# Mutating an antibody Fv against Survivin

The target is Survivin: MSDMRARIKEALEEFDMHFFNDRLETFKDWPFQENCECTPEKLAAAGFVYCGTENEPDLVKCYVCLKELDGWEPEDDPWKEHVGHSGACPFLKYENIMGITLKEFCELEKARMMNHCMKGIKHSKAEWSEKRDEIQEKIFGKQKQ

The starting Fv, numbered sequentially along each chain: VH: QVQLKESGPGLVAPSQSLSITCTVSGFSHDMYLDNWVRQPPGKGLEWLGMIYNEGSIDYNSALKSRLSISKDNSKSQVFLKMNSLHTDDTARYYCARSEVRYMEYWGQGTTLTVSS VL: DIQMTQSPASLSASVGETVTITCRASGNINKYLAWYQQKQGKSPQLLVYYASELADGVPSRFSGSGSGTQYSLKINSLQPEDFGSYYCQHDKNTPLTFGGGTKLEIK

Backbone model:
Amino acid sequence: MSDMRARIKEALEEFDMHFFNDRLETFKDWPFQENCECTPEKLAAAGFVYCGTENEPDLVKCYVCLKELDGWEPEDDPWKEHVGHSGACPFLKYENIMGITLKEFCELEKARMMNHCMKGIKHSKAEWSEKRDEIQEKIFGKQKQ
Amino acid sequence: QVQLKESGPGLVAPSQSLSITCTVSGFSHDMYLDNWVRQPPGKGLEWLGMIYNEGSIDYNSALKSRLSISKDNSKSQVFLKMNSLHTDDTARYYCARSEVRYMEYWGQGTTLTVSS
Amino acid sequence: DIQMTQSPASLSASVGETVTITCRASGNINKYLAWYQQKQGKSPQLLVYYASELADGVPSRFSGSGSGTQYSLKINSLQPEDFGSYYCQHDKNTPLTFGGGTKLEIK
Repeated sequence: MSDMRARIKEALEEFDMHFFNDRLETFKDWPFQENCECTPEKLAAAGFVYCGTENEPDLVKCYVCLKELDGWEPEDDPWKEHVGHSGACPFLKYENIMGITLKEFCELEKARMMNHCMKGIKHSKAEWSEKRDEIQEKIFGKQKQ
Repeated sequence: QVQLKESGPGLVAPSQSLSITCTVSGFSHDMYLDNWVRQPPGKGLEWLGMIYNEGSIDYNSALKSRLSISKDNSKSQVFLKMNSLHTDDTARYYCARSEVRYMEYWGQGTTLTVSS
Repeated sequence: DIQMTQSPASLSASVGETVTITCRASGNINKYLAWYQQKQGKSPQLLVYYASELADGVPSRFSGSGSGTQYSLKINSLQPEDFGSYYCQHDKNTPLTFGGGTKLEIK
């Protein structure tokens, strides 16, 4: 199993999330459809993609900073929530990719890729810690609880 | 080394207005939120309001009619104004800054006494 | 507006003891909760964010937990520098309200 390969593949597959319409298409199962500020259009404009499941039906993630948000209420403004919970995200400087320079786009893409790499590094460290504990238990058996 | 410093009048008579300035130095990020919080003597913390990086403001609902928050980015200053002061407004007033809603950097606070 | 109810208001404990402070929100705050420590005569300092994440430099004897409407701060093996006041605050949305505080005193 190559966990590094999976992380790189995820990052490459998410490149299209730079584009508003591709982010918007992720929201077909979004639970708030009417009489709300947190519309799919506003969520996508704020850099979010839908990640919901049966257990977490309103889960979204910023495609750049990878911050996950849930607990949405109809009156929540997606931009304000992005700022309030992840204000350091570089997406917040450049709302619309079509309006930024190539240098600015490269800075945004660099940040996105760095965040994917750091996520992968953290995951690999946790996986190694688990495998070390499993091997230690196998070798020594009854010393652990 | 982020530093926030509040400066205000110290003593003010009832019914007058309060103006406090928060001066920020050493903060290197472009995106930030600034909060005002007060603490009456011997009591807990009360959130007064927050100004977003783009200038919109959210206020404490109970105090909204008397509060005004503003900023001057060129001087790295945030301002709190409160009208129609009561003796109950006696408190230590803090500014706090963060890139997020929870408050990462706090000033030392400045004491306001409202007394005739 | 979400209100925070913090208990106990006051707590006496000895160095080396373990204490727990609780906060309850009037509505679901989805782990958007911070804890602050305020030593006598000083400004508040951030201890915990997102219910359980330790701020930089905070000793591991502090831990936060909870979800929904109920949250706790636990301090293991109290040290002399841990005495002071503790406040919870939700940061789900504005208004950002604080709990009433817990004064932790040396027994």

All structures here are generated by a model, and the effects on binding are predicted from them, not measured.

Round 1. The starting Fv, the first template, receives heavy-chain Leu33→Arg, Ser56→Ala and Asp58→Val. Leu33 only grazes Survivin Val83 and Gly84, while the other two lie at the edge of contact with Survivin Lys80. The variant ranks far lower and is set aside. It cannot be placed reliably on the target, so there are no new contacts to explain the drop, and no single mutation can be blamed.

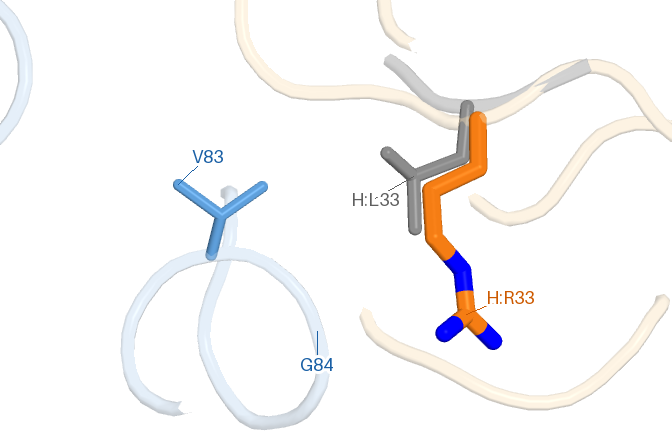
Heavy-chain Leu33→Arg is laid onto the template's pose near Survivin Val83 and Gly84, with the old side chain gray, the new one orange and target residues blue. In every panel, a dashed line is a polar contact in that particular model; the text goes by what most predictions agree on, which may be fewer bonds.

Round 2. Heavy-chain Gly55→Arg and Arg101→Lys are combined with light-chain Asn30→Tyr. Gly55, in CDR-H2, has no lasting contact, and Asn30, in CDR-L1, rests against Survivin Gly71. Arg101, in CDR-H3, forms a salt bridge with Survivin Glu81, hydrogen bonds to His85 and the Lys80 backbone, and lies against Gly84, bonding backbone to backbone. The combination is predicted to bind more tightly and becomes the template. Arg55 now pairs with Survivin Glu95, and Tyr30 adds packing and a hydrogen bond at Survivin Glu73. Lys101 keeps the target's Glu81 and Gly84 contacts and touches His85, but lacks arginine's other hydrogen bonds. The pose also shifts, bringing heavy-chain Met31 onto the target and breaking some contacts, including a salt bridge from light-chain Lys92 to Survivin Glu73. The gains presumably outweigh the losses, but the credit cannot be divided among the mutations.

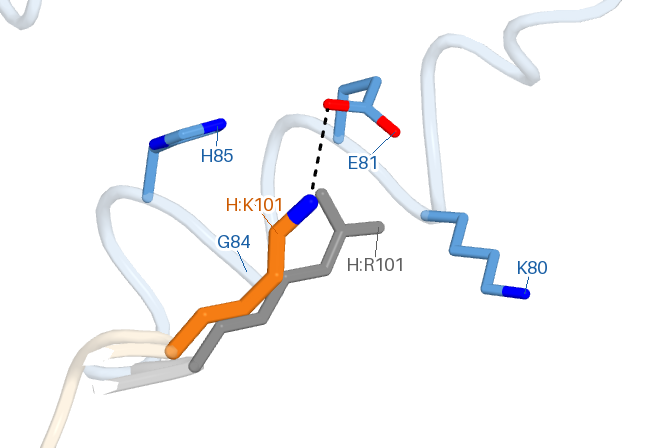
Heavy-chain Arg101→Lys is shown with Survivin Lys80, Glu81, Gly84 and His85.

Round 3. Heavy-chain Glu99→Trp alters a CDR-H3 residue that touches Survivin Ala88 and shares a backbone hydrogen bond with Gly87. Predicted binding is much weaker, and Glu99 stays. Tryptophan preserves those contacts, but heavy-chain Met31 leaves Survivin Leu92 and heavy-chain Lys101 leaves His85, while heavy-chain Leu33 meets the target's Gly84. The bulky ring may unsettle its neighbors, although these small changes hardly account for so large a drop.

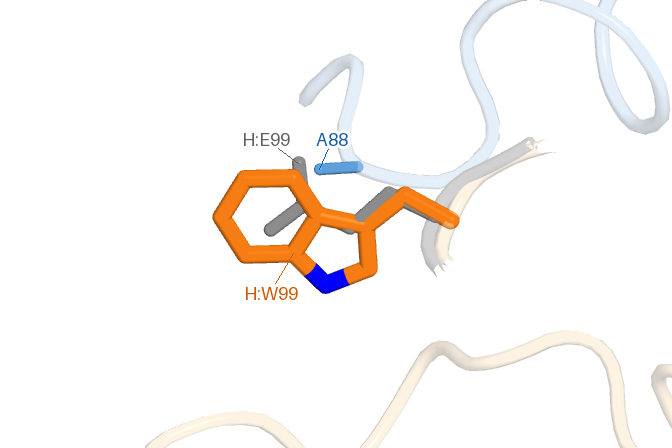
Heavy-chain Glu99→Trp is shown beside Survivin Ala88.

Round 4. The mutations are heavy-chain Leu33→Ile and Val100→Ser, with light-chain Tyr30→Leu. In the template, Leu33 touches Survivin Val83, Val100 touches Survivin His85, and Tyr30 spans the target's Gly71 and Glu73. This variant ranks far lower and is not kept. Ile33 adds contact with Survivin Gly84, and Ser100 bonds to the target's His85 backbone. Leu30, however, misses Survivin Glu73, and light-chain Tyr32 and Lys92 lose their hydrogen bonds to the target backbone at Asp70 and Gly71. A loosened light chain is a plausible cause, though no mutation is tested alone here.

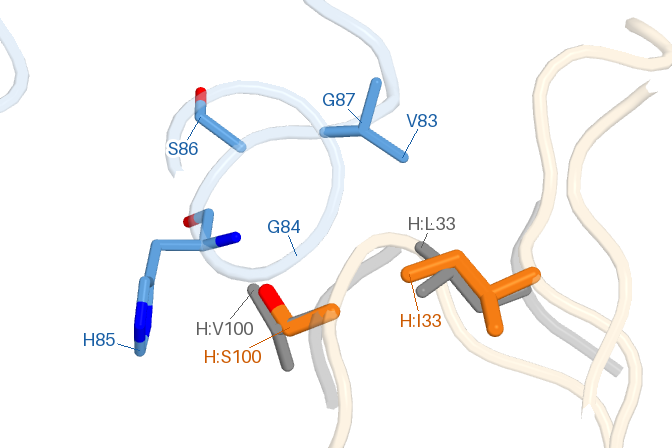
Heavy-chain Val100→Ser and Leu33→Ile are shown along Survivin Val83 to Gly87.

Round 5. Heavy-chain Lys101→Ser replaces the side chain that pairs with Survivin Glu81 and lies across Gly84 and His85. The result ranks lower, leaving the template unchanged. Serine retains the contacts with Survivin Gly84 and adds a hydrogen bond to its backbone, but reaches neither Glu81 nor His85. A local hydrogen bond seems a poor substitute for length and positive charge.

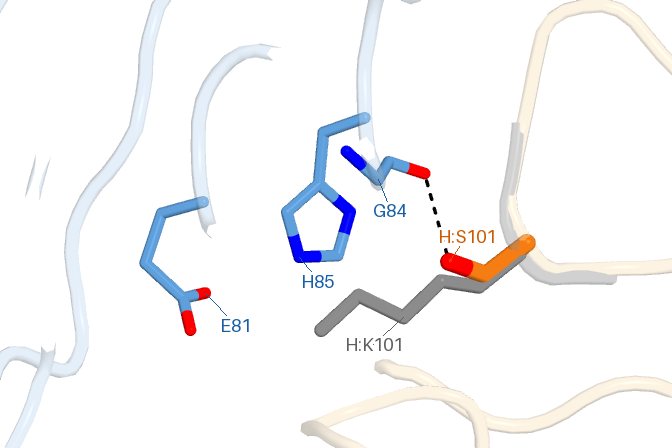
Heavy-chain Lys101→Ser is shown with Survivin Glu81, Gly84 and His85.

Round 6. Heavy-chain Val100→Ser is now made alone, at the CDR-H3 position resting against Survivin His85. The variant is predicted to bind more tightly and is carried forward. Serine still touches His85 and also hydrogen bonds to its backbone, while light-chain Tyr50 gains a hydrogen bond to Survivin Asp70. A small hydroxyl probably suits this polar backbone better than valine's methyl groups do. The drop in round 4 therefore likely comes from one or both of the other mutations, or from their interplay with serine.

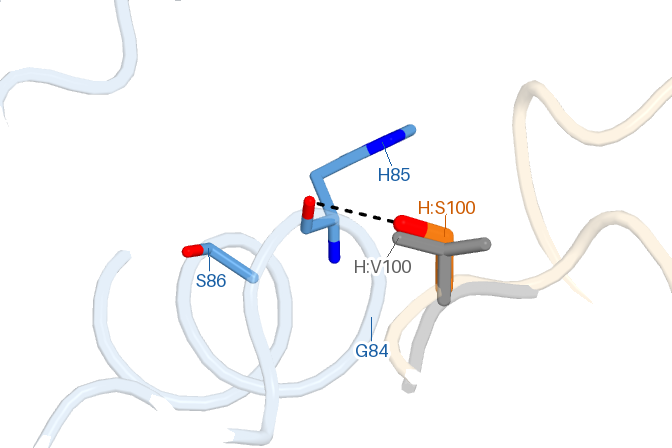
Heavy-chain Val100→Ser is shown with Survivin Gly84, His85 and Ser86.

Round 7. On the new template, heavy-chain Lys101→Thr changes the residue contacting Survivin Glu81, Gly84 and His85. It ranks far lower, so lysine remains. Threonine holds only the target's Gly84. Heavy-chain Ser100 gains a bond to that residue's backbone, and light-chain Lys92 slips off Survivin Glu73. As with serine, a short neutral side chain forfeits the salt bridge, which is the likely cost. Threonine's branching might add to it, but the two substitutions are made on different templates.

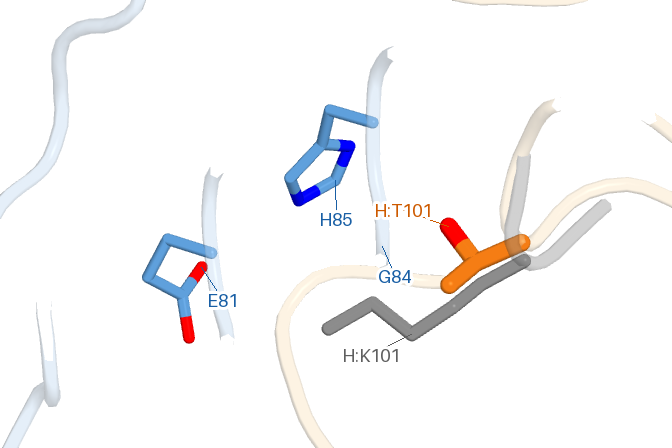
Heavy-chain Lys101→Thr is shown with Survivin Glu81, Gly84 and His85.

Round 8. Heavy-chain Met31→Arg changes a CDR-H1 residue lying against Survivin Ala88, Leu92 and Lys93. The ranking barely moves, and methionine is retained. Arginine hydrogen bonds to the target backbone at Ala88 and Cys89, but gives up Leu92 and brings its positive charge close to that of Lys93. The new bonds may be offset by repulsion and lost hydrophobic packing.

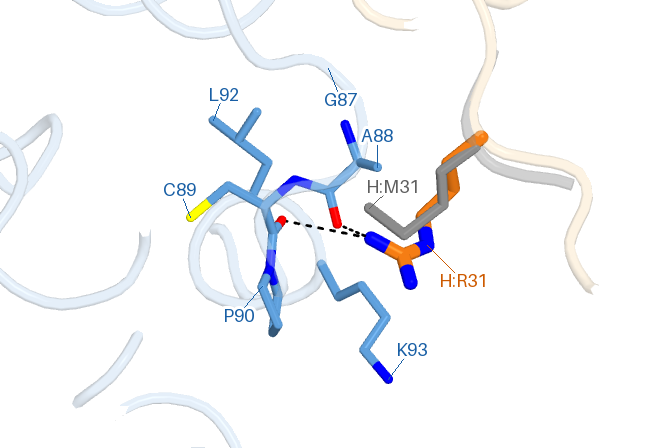
Heavy-chain Met31→Arg is shown among Survivin Ala88, Cys89, Leu92 and Lys93.

Round 9. Light-chain Lys92→Phe falls in CDR-L3, where lysine bonds to the backbone of Survivin Gly71, touches Glu73 and forms a salt bridge with Asp76. The variant is predicted to bind far more weakly and is discarded. Phenylalanine keeps only the packing against Survivin Glu73. Light-chain Tyr30 also loses its hold on that glutamate, although light-chain Tyr32 gains contact with Survivin Leu69. This acidic loop appears to favor a positive hydrogen bond donor, a role a phenyl ring cannot fill.

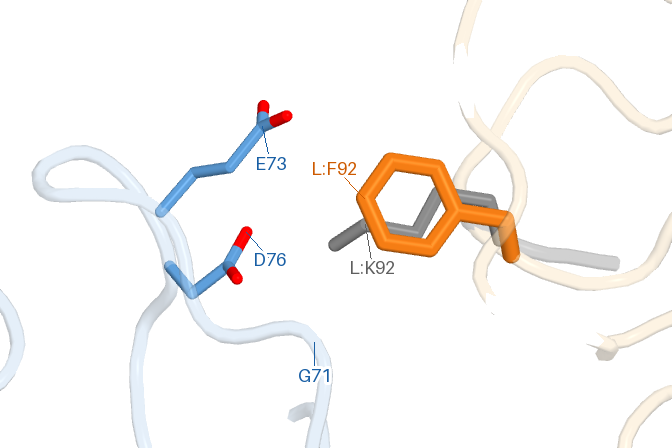
Light-chain Lys92→Phe is shown with Survivin Gly71, Glu73 and Asp76.

Round 10. Heavy-chain Arg55→Ser replaces the salt bridge partner of Survivin Glu95. Predicted binding is essentially unchanged, and the template keeps arginine. Serine makes no persistent contact, so the bridge seems to contribute little, perhaps because water competes for both charges. By inference, the gain in round 2 owes more to its other changes.

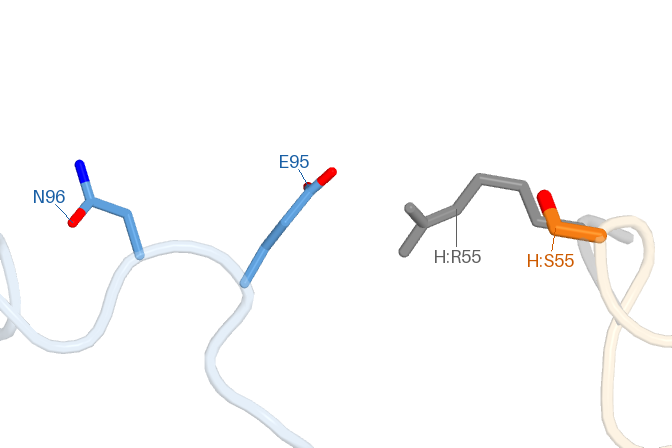
Heavy-chain Arg55→Ser is shown near Survivin Glu95 and Asn96.

Round 11. Heavy-chain Lys101→Arg returns the starting residue to the position where lysine contacts Survivin Glu81, Gly84 and His85. This variant ranks higher and becomes the template. Arginine keeps the salt bridge and backbone pairing, and recovers the hydrogen bonds to the target's His85 and Lys80 backbone. Since both side chains are positive, the advantage probably lies in the broad guanidinium group, which donates hydrogen bonds in several directions. Round 2 may thus have improved despite its lysine.

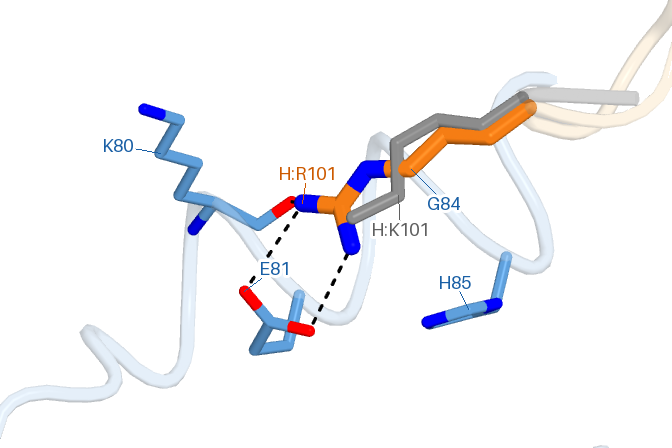
Heavy-chain Lys101→Arg is shown with Survivin Lys80, Glu81, Gly84 and His85.

Round 12. Light-chain Tyr30→Phe removes the hydroxyl from a ring that covers Survivin Gly71 and Glu73 and hydrogen bonds to the latter. The two designs rank about equally, and tyrosine stays. Phenylalanine preserves the packing without the hydrogen bond, while light-chain Lys92 gains a salt bridge to Survivin Glu73. Either the ring supplies most of the benefit, it seems, or the new bridge compensates for the hydroxyl.

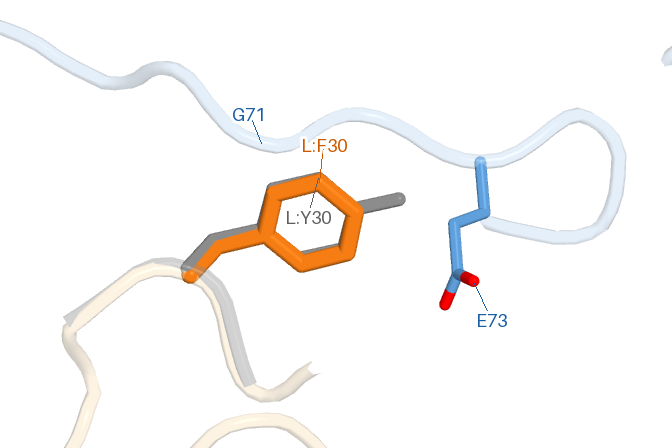
Light-chain Tyr30→Phe is shown with Survivin Gly71 and Glu73.

Round 13. Heavy-chain His29→Arg alters a CDR-H1 residue that only brushes Survivin Ala88. Little changes in predicted binding, and the mutation is not adopted. Arginine is just as marginal a contact, which probably explains the indifference. A hydrogen bond appears between light-chain Thr94 and Survivin Lys80, without evident benefit.

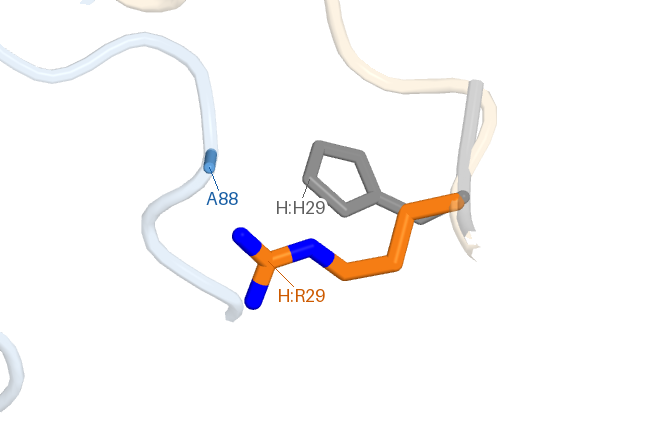
Heavy-chain His29→Arg is shown near Survivin Ala88.

Round 14. Heavy-chain Glu99→Pro and Arg101→Ser accompany light-chain Tyr30→Lys. Glu99 contacts Survivin Gly87 and Ala88; Arg101 engages Survivin Lys80, Glu81, Gly84 and His85; and Tyr30 covers Survivin Gly71 and Glu73. The variant ranks far lower, and the template stands. Pro99 preserves the glutamate's contacts, and heavy-chain Leu33 meets Survivin Val83, but Ser101 holds only the target's Gly84 and Lys30 only its Gly71. Light-chain Tyr32, Tyr50 and Lys92 also lose their hydrogen bonds to Survivin Asp70 and Gly71. These losses echo rounds 4 and 5 and may act together, though their shares cannot be separated.

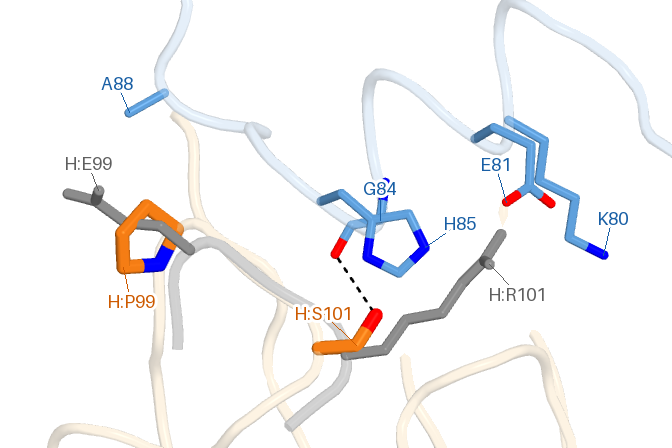
Heavy-chain Glu99→Pro and Arg101→Ser are shown with Survivin Lys80, Glu81, Gly84, His85 and Ala88.

The best design is the template from round 11, which ranks far higher than the start and has a confidently predicted interface. It carries heavy-chain Gly55→Arg and Val100→Ser and light-chain Asn30→Tyr, with heavy-chain Arg101 restored.

Its sequence is: VH: QVQLKESGPGLVAPSQSLSITCTVSGFSHDMYLDNWVRQPPGKGLEWLGMIYNERSIDYNSALKSRLSISKDNSKSQVFLKMNSLHTDDTARYYCARSESRYMEYWGQGTTLTVSS VL: DIQMTQSPASLSASVGETVTITCRASGNIYKYLAWYQQKQGKSPQLLVYYASELADGVPSRFSGSGSGTQYSLKINSLQPEDFGSYYCQHDKNTPLTFGGGTKLEIK

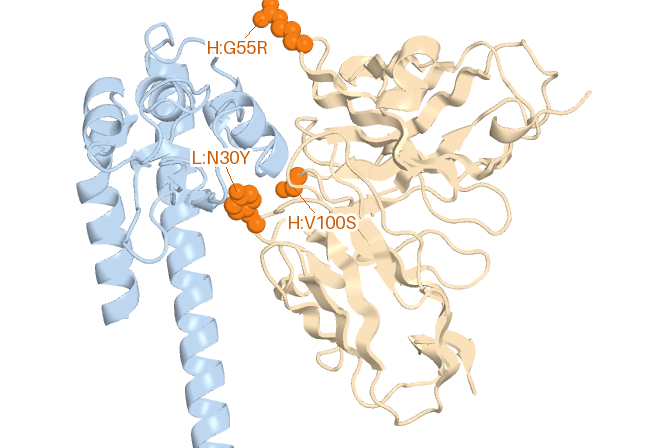
The final complex is shown with Survivin pale blue, the Fv pale orange and the side chains that differ from the start as orange spheres.

The predictions favor a CDR-H3 that follows the Survivin backbone from Gly84 to Gly87. Heavy-chain position 101 calls for a long, positive side chain that reaches Survivin Glu81, with arginine ahead of lysine, and lysine ahead of serine or threonine. Heavy-chain position 100 prefers serine, which bonds to the target's His85 backbone, over valine. Heavy-chain Glu99 is best left in place, since tryptophan ranks far lower and proline is untested alone.

At the target's acidic loop from Asp70 to Asp76, the predictions favor light-chain Lys92, supported by hydrogen bonds from light-chain Tyr32 and Tyr50. Tyrosine and phenylalanine serve about equally at light-chain position 30, although the evidence for a ring over other side chains comes only from combined mutations. Heavy-chain positions 29, 31 and 55 tolerate the single substitutions tried without gaining from them. The changes to avoid are a short neutral residue at heavy-chain 101, a bulky ring at heavy-chain 99, a hydrophobic ring in place of light-chain Lys92, and combinations that break the light chain's hydrogen bonds to Survivin Asp70 and Gly71.